User: How can a nanobody grip a surface that mixes acidic side chains, costly to strip of water, with a hydrophobic patch on a helix and a strand whose backbone needs hydrogen-bond partners? The target is a DUF695 domain-containing protein from Actinomycetota.

Target: MRAYLPVTAEEISNFMFTESMECGPLYAPTIKFLTANNDMDDEQGEYILSMLAADEALEMRTNPAGPAFILALEVTDSQIAEHGENFINLLENARWEDVHCAFLVSPDGEELTWFATQEISQSLPQWLAT

Starting nanobody: QLQLVESGGGLVQAGGSLRLSCTASGSTNPMGWFRQGPGKEREFVAVISRDGGSAYYVDSVKGRFTISRDNAKNTLYLQMNSLKSEDTAVYYCAAWVVTGRILRTYWGKGTRVTVSS

Co-folded model of the target and the binder:
């Protein structure tokens, strides 16, 4: 299950270093979310969930004129403590090994730029400087 | 770039109906409707897949609103029935386009819907 976690650049930095992060709810394509509207298309679900995560990430910024950030995690059912309407809670801390990609959210919220996990370390100094 | 033009807004009595249209200037993409009520943040209303086969609605409009599309005309529709005063808003058409590693949201200028009691 792919889950979307709104984060700050500082949280990404700490998460990469410690490989573990205590986090709140992650936006996720739960059964309730997918069946609420006649078997939502995976592409639709991804766009809605990533946009919801982006909206929260924009509110979390220390610089409200700067970009925001999302991590996409791949998690298994054994890692999930709770399934909400469009979110999950984890049993334990999020693990860096489960991070699959990141999205940079433009300051106006209109563009999400995809980065592979291995690209995050190269970009992080720039992200921290904003 | 992709241009979106909404139409069909207006003044309607509570319990009435309106049909909104949005014409896109380009190829078919996942599309949706958002709305912004007076003094409120823009909120999600409905989304439809590229082929029109799947739709998702916010809970407050389920059973009252129907999203549909005509890909031959590049046109998105929102049929709004059993309208309530809380449905009063500017309604925006949105489309999502992926180019390389960028997901971009395009917005129309909006069409105003006013529901009077």
């Amino acid at each position: 299950m792919r889950a979307y976690l709104p984060v700050t650049a500082e949280e990404i930095s700490n998460f990469m270093f410690t490989e573990s992060m205590e986090c709140g709810p992650l936006y996720a394509p739960t059964i309730k979310f997918l069946t609420a509207n006649n078997d939502m298309d995976d592409e639709q679900g991804e766009y809605i969930l990533s946009m919801l995560a982006a909206d929260e990430a924009l509110e979390m910024r220390t610089n409200p004129a700067g970009p925001a950030f999302i991590l996409a995690l791949e998690v298994t059912d054994s890692q999930i403590a709770e399934h909400g309407e469009n979110f999950i809670n984890l049993l334990e801390n999020a693990r860096w090994e489960d991070v699959h990609c990141a999205f940079l959210v433009s300051p106006d919220g209109e563009e999400l730029t995809w980065f592979a996990t291995q690209e995050i370390s190269q970009s992080l100094p720039q992200w921290l400087a904003t | 770039q992709l241009q979106l033009v909404e139409s069909g807004g207006g003044l309607v009595q509570a319990g009435g109906s309106l049909r909104l249209s949005c014409t896109a200037s380009g190829s078919t993409n996942p599309m949706g409707w958002f709305r912004q009520g007076p003094g409120k943040e823009r909120e999600f209303v409905a989304v439809i897949s590229r082929d029109g086969g799947s739709a998702y609605y916010v809970d407050s409009v389920k059973g009252r609103f129907t999203i549909s599309r005509d890909n031959a005309k590049n046109t998105l529709y929102l049929q709004m029935n059993s309208l309530k005063s809380e449905d009063t808003a500017v309604y925006y058409c949105a489309a999502w386009v992926v180019t390389g590693r960028i997901l971009r949201t395009y917005w129309g200028k909006g069409t105003r819907v006013t529901v009077s009691s």

Expert: It has to suit all three kinds of chemistry at once. Each candidate is compared with the reference, the best design so far, and residues are numbered sequentially along each chain, not by an antibody scheme. All structures and outcomes here are computed predictions, untested by experiment.

User: What does Ser49Tyr/Leu103Tyr/Arg104Thr do?

Expert: The modelled interface deteriorates sharply, and no reliable binding mode emerges. In the reference, binder Leu103 rests against target Tyr47, while binder Arg104 forms salt bridges with target Glu110 and Glu111. Losing that charge or adding two bulky rings could be responsible.

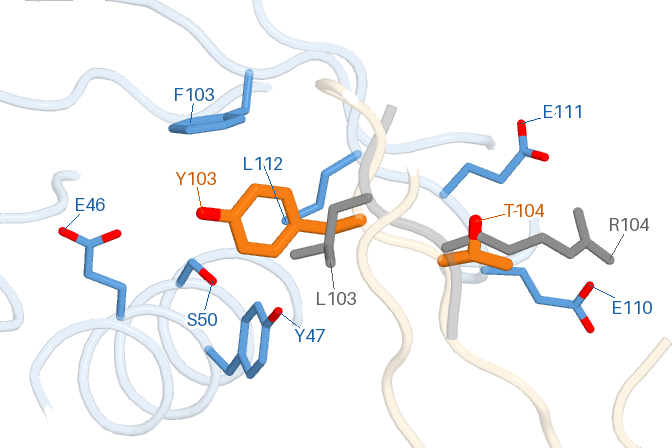
Leu103Tyr/Arg104Thr near target Tyr47, Glu110 and Glu111, with old side chains gray, new ones orange and target residues blue. These views use one predicted model apiece and draw its polar contacts as dashes; some don't hold up in repeat predictions, and the text doesn't count them.

User: And Ser49Gly/Ser54Glu/Leu103Arg?

Expert: The modelled interface improves, making this the reference. Binder Arg103 keeps leucine's packing against target Tyr47 and its backbone bond to Leu112, and adds a hydrogen bond to target Ser50. Binder positions 49 and 54 gain no contacts. Arginine's greasy stem and polar tip seem to suit the spot, though the three changes share the credit.

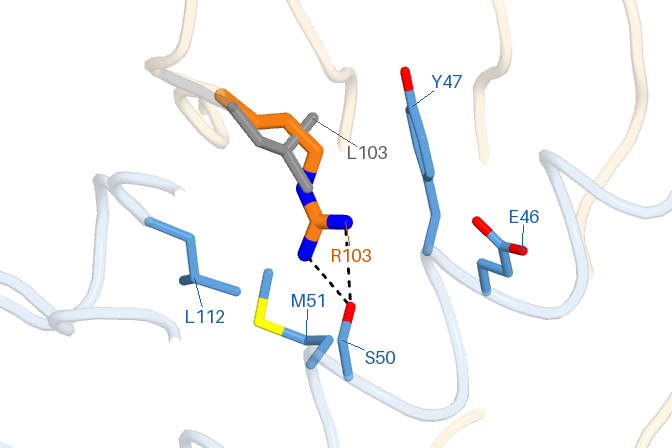
Leu103Arg beside target Tyr47, Ser50 and Leu112.

User: What about Arg101Leu alone?

Expert: There is a large deterioration, with the nanobody no longer placed convincingly. Binder Arg101 makes a salt bridge with target Glu119 and bonds to the backbone of target Trp114 through both its main chain and side chain. Leucine's side chain can do neither job, which probably explains the loss.

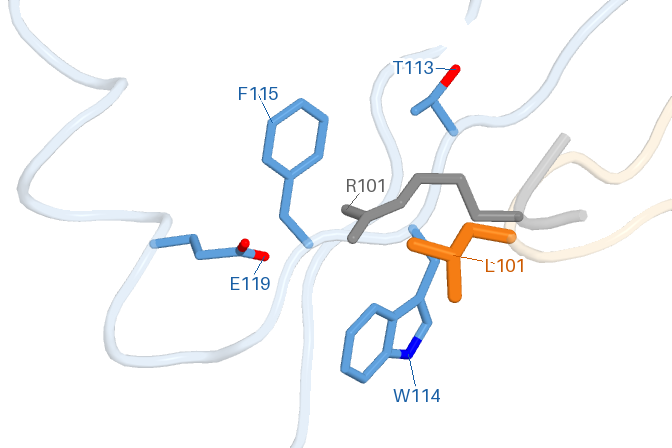
Arg101Leu with target Thr113, Trp114 and Glu119.

User: How does Glu54Arg/Arg103Pro fare?

Expert: The modelled interface deteriorates severely, leaving no trustworthy arrangement. Proline lacks a backbone NH and fits strands poorly, so it may break the pairing of binder position 103 with target Leu112. The charge reversal at 54 could also contribute.

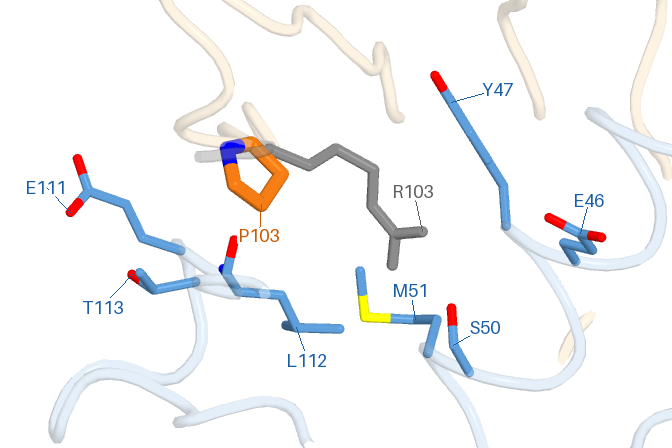
Arg103Pro laid onto the reference pose, near target Tyr47, Ser50 and Leu112.

User: What happens with Arg104His/Thr105Arg?

Expert: The modelled interface deteriorates. Binder His104 hydrogen-bonds to target Glu111 but gives up arginine's salt bridges. Binder Arg105 adds a bridge to target Glu110, apparently too little compensation, and binder Trp96 loses its packing against target Ile48 and Met51.

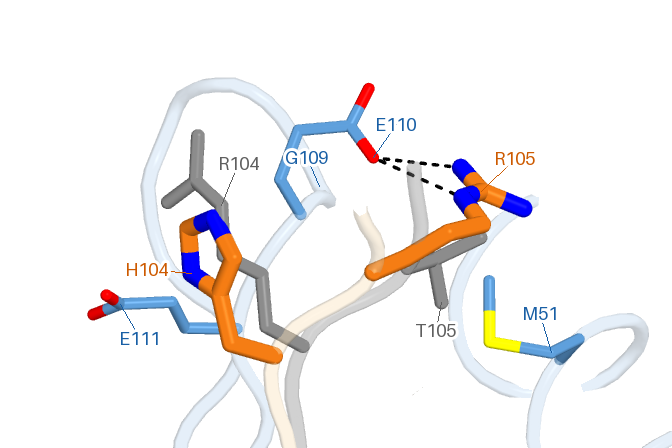
Arg104His/Thr105Arg beside target Glu110 and Glu111.

User: And Tyr56His/Arg101Asn/Ile102Glu?

Expert: The deterioration is steep, and the complex cannot be modelled with confidence. Asparagine cannot replace the salt bridge to target Glu119, glutamate would sit beside acidic target Glu111, and histidine offers less surface to target Phe33 and Met40. Any of these could matter.

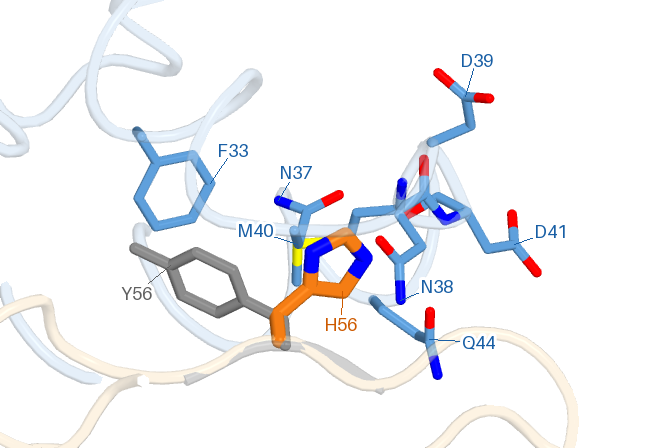
Tyr56His laid onto the reference pose, near target Phe33, Asn37 and Met40.

User: What does Pro30Ala do?

Expert: It improves the modelled interface and is carried forward. Proline contacts target Gln44 and Tyr47, whereas alanine keeps only Tyr47; meanwhile binder Tyr56 gains packing against target Gln44 and Gly45. A less constrained loop may let the nanobody settle differently, but the local contacts alone don't explain the gain.

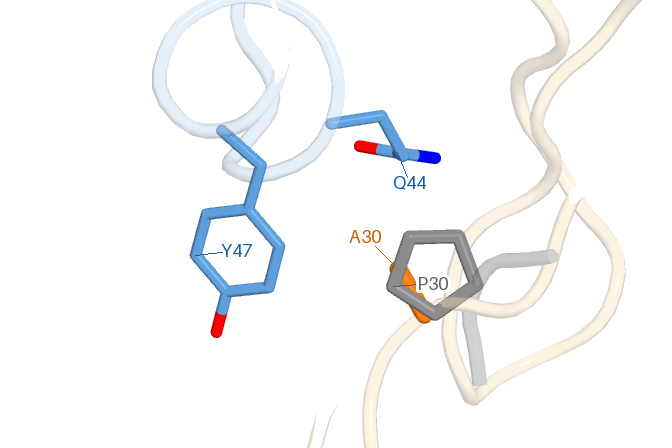
Pro30Ala with target Gln44 and Tyr47.

User: How about Ala55Thr/Tyr56Met?

Expert: The modelled interface improves, and both changes enter the reference. Binder Met56 keeps contact with target Phe33, Gln44 and Gly45, and trades Asn37 and Asp42 for Leu34 and Ala36. A flexible hydrophobic chain may fit better here than a ring. Binder Thr55 only grazes the target, but its contribution cannot be separated.

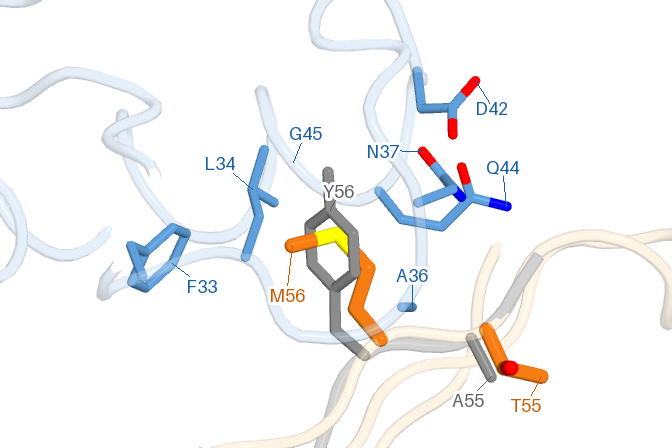
Ala55Thr/Tyr56Met among target Phe33, Leu34, Ala36 and Gln44.

User: And Ala30Tyr/Gly49Leu/Glu54Arg?

Expert: The modelled interface deteriorates greatly, with no dependable placement. Binder Ala30 lies against target Tyr47, and binder Gly49 brushes target Gln44. Larger residues may crowd that helix, outweighing any relief of the repulsion between binder Glu54 and target Asp42.

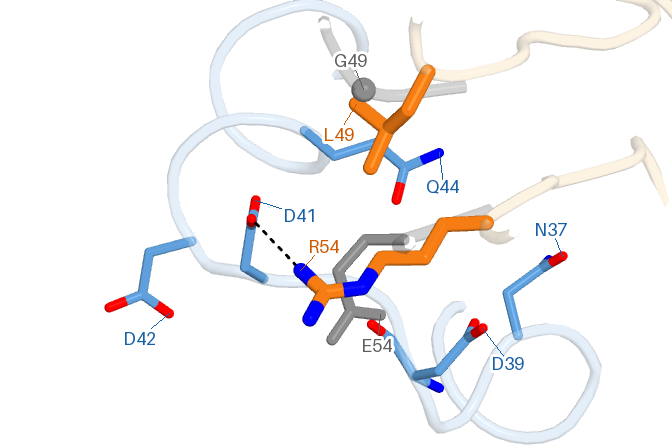
Gly49Leu/Glu54Arg near target Asp41, Asp42 and Gln44.

User: What comes of Met56Thr?

Expert: A large deterioration of the modelled interface. Threonine touches target Asn37 and Met40 and hydrogen-bonds to Gln44, but loses methionine's packing against Phe33, Leu34, Ala36 and Gly45. It seems too short and polar to fill this space.

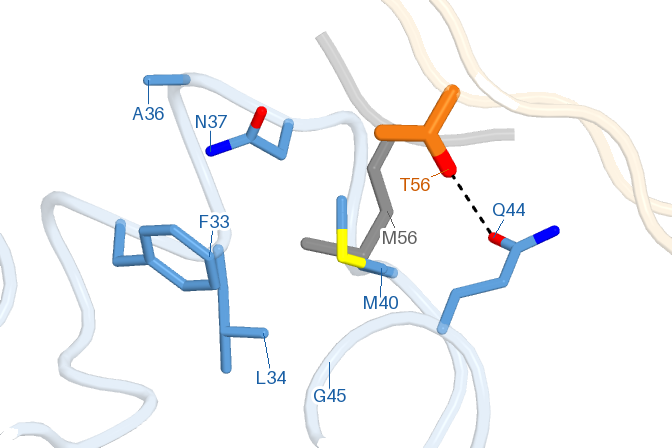
Met56Thr with target Phe33, Leu34, Asn37, Met40 and Gln44.

User: And Val47Leu?

Expert: Here the modelled interface deteriorates. Binder Val47 touches target Gln44 and Ile48, while leucine retains only Gln44, and binder Trp96 also loses Ile48. Shape apparently counts for more than added hydrophobic bulk.

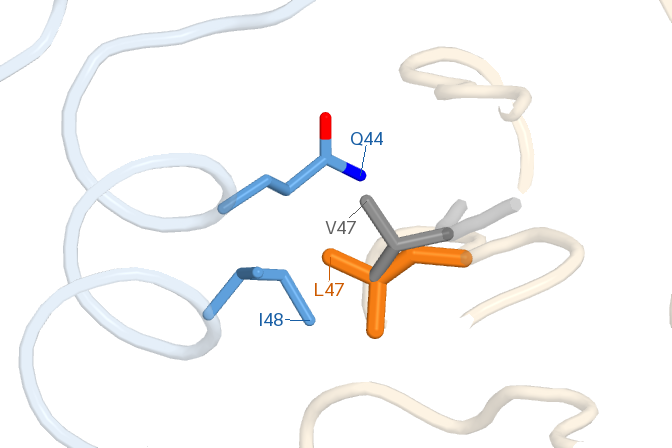
Val47Leu beside target Gln44 and Ile48.

User: What about Ile102Arg?

Expert: The modelled interface deteriorates. Arginine lies against target Glu111 and Thr113, as isoleucine does, without gaining a salt bridge. The contacts say little about why; losing a beta-branched residue, which favors strand geometry, is one possibility.

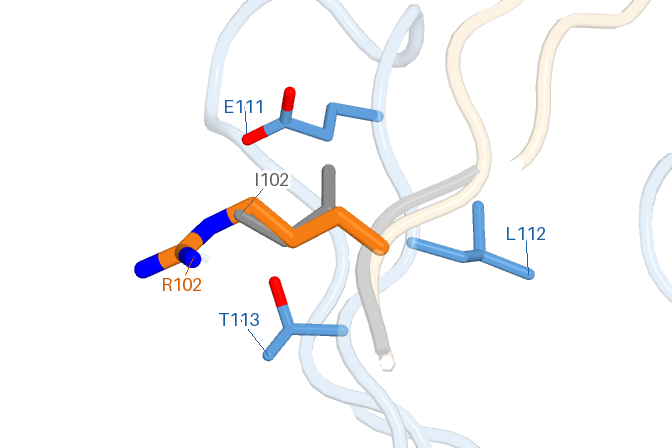
Ile102Arg with target Glu111 and Thr113.

User: How does Gly49Ser/Met56Tyr/Arg103Leu fare?

Expert: Restoring these starting residues makes the modelled interface deteriorate markedly. Binder Tyr56 now packs only against target Met40, and binder Leu103 cannot hydrogen-bond to target Ser50. A new salt bridge from binder Arg42 to target Asp55 apparently fails to compensate.

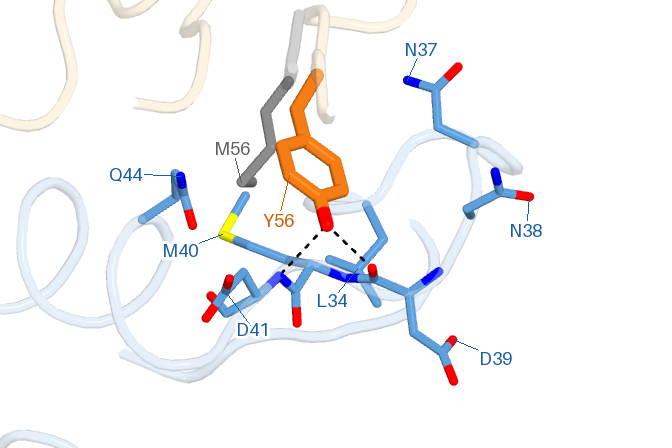
Met56Tyr near target Leu34, Met40 and Gln44.

User: And Ile102Tyr?

Expert: The modelled interface deteriorates sharply, and no credible docking remains. Binder Ile102 sits against target Glu111 and Thr113, where a large ring may disturb the neighboring backbone pairing.

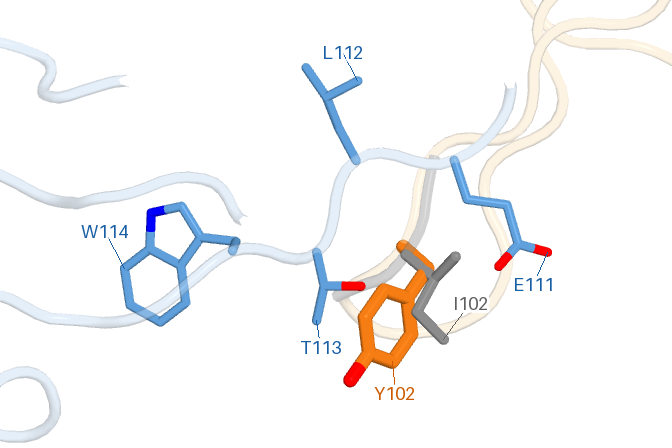
Ile102Tyr laid onto the reference pose, along target Glu111 to Trp114.

User: What does Ile102Thr do?

Expert: The modelled interface improves, and this candidate becomes the reference. Threonine still contacts target Glu111 and now hydrogen-bonds to Thr113, suggesting that a compact, beta-branched residue with a hydroxyl suits this polar face. Binder Arg103 gains a salt bridge with target Glu46, while binder Arg104 loses its bridge to Glu110.

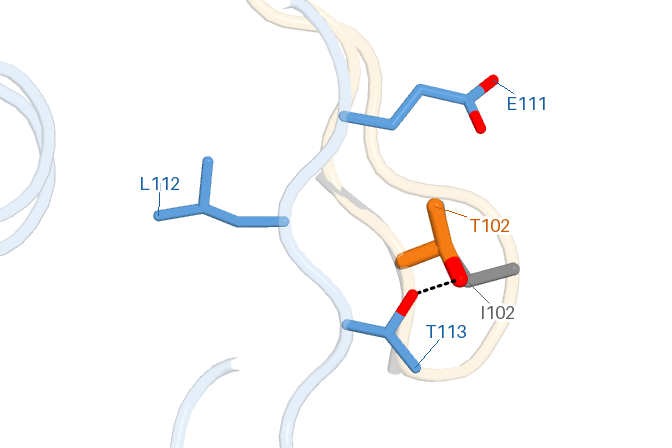
Ile102Thr beside target Glu111 and Thr113.

User: And Glu54Gln?

Expert: The modelled interface is essentially unchanged, so the reference keeps Glu54. Glutamine removes a like-charge approach to target Asp41 but only skims Asn37, Asp41 and Gln44. That repulsion probably costs little.

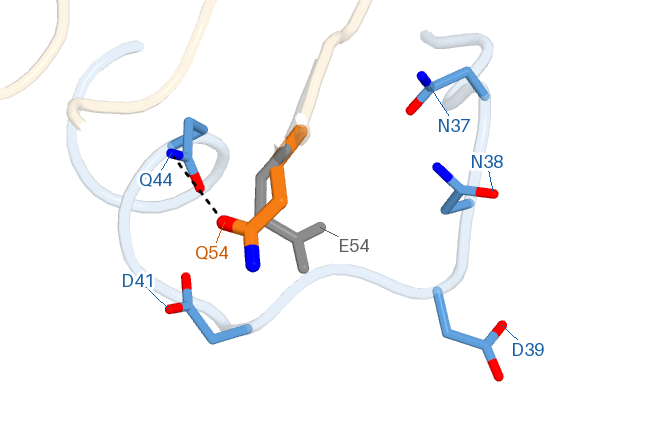
Glu54Gln near target Asn37, Asp41 and Gln44.

User: What about Trp96Leu/Thr105Glu?

Expert: The modelled interface deteriorates heavily, leaving the binding mode uncertain. Binder Trp96 spans target Tyr47, Ile48 and Met51, which leucine is unlikely to cover. Binder Thr105 pairs with the backbone of target Glu110, so glutamate would bring like charges together. Either change could be to blame.

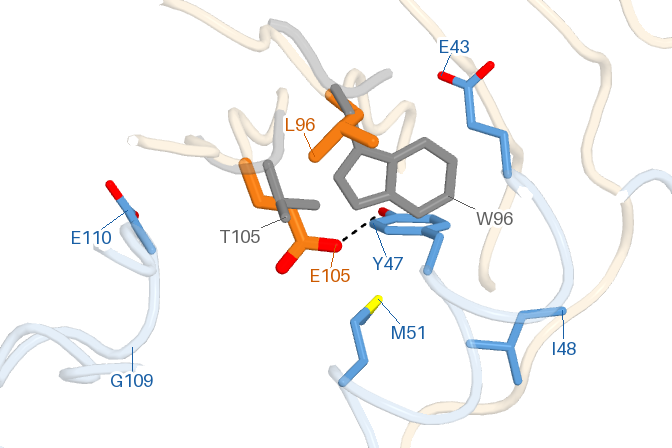
Trp96Leu/Thr105Glu with target Tyr47, Ile48, Met51 and Glu110.

User: Which design is best overall?

Expert: The one carrying Pro30Ala/Ser49Gly/Ser54Glu/Ala55Thr/Tyr56Met/Ile102Thr/Leu103Arg. Its interface is confidently predicted and greatly improved over the start.

Final nanobody: QLQLVESGGGLVQAGGSLRLSCTASGSTNAMGWFRQGPGKEREFVAVIGRDGGETMYVDSVKGRFTISRDNAKNTLYLQMNSLKSEDTAVYYCAAWVVTGRTRRTYWGKGTRVTVSS

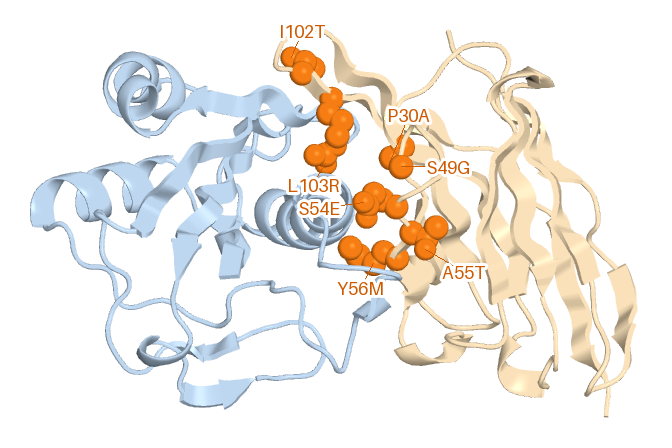
The whole final complex, with the target pale blue, the binder pale orange and side chains that differ from the start as orange spheres.

User: So what does this target want from a binder?

Expert: The predictions favor a binder segment, residues 101 to 105, that pairs with the backbone of target Glu110, Leu112 and Trp114. Along it they favor arginine at 101 for target Glu119 and a small, branched hydrogen-bonder at 102 for target Thr113. Arginines at 103, for target Glu46, Tyr47 and Ser50, and at 104, for target Glu111, also look useful, though neither is changed in isolation.

Against the target's helix, they favor valine at binder position 47 and probably tryptophan at 96. Position 56 does best with a long, flexible hydrophobic chain reaching target Leu34, while small residues suit 30 and perhaps 49. Position 54 accepts glutamate or glutamine.

The predictions argue against removing the arginine at 101, putting a large residue at 102, shortening 56 to threonine or lengthening 47 to leucine. With less certainty, since they come alongside other changes, proline at 103 and an acid at 105 are also worth avoiding.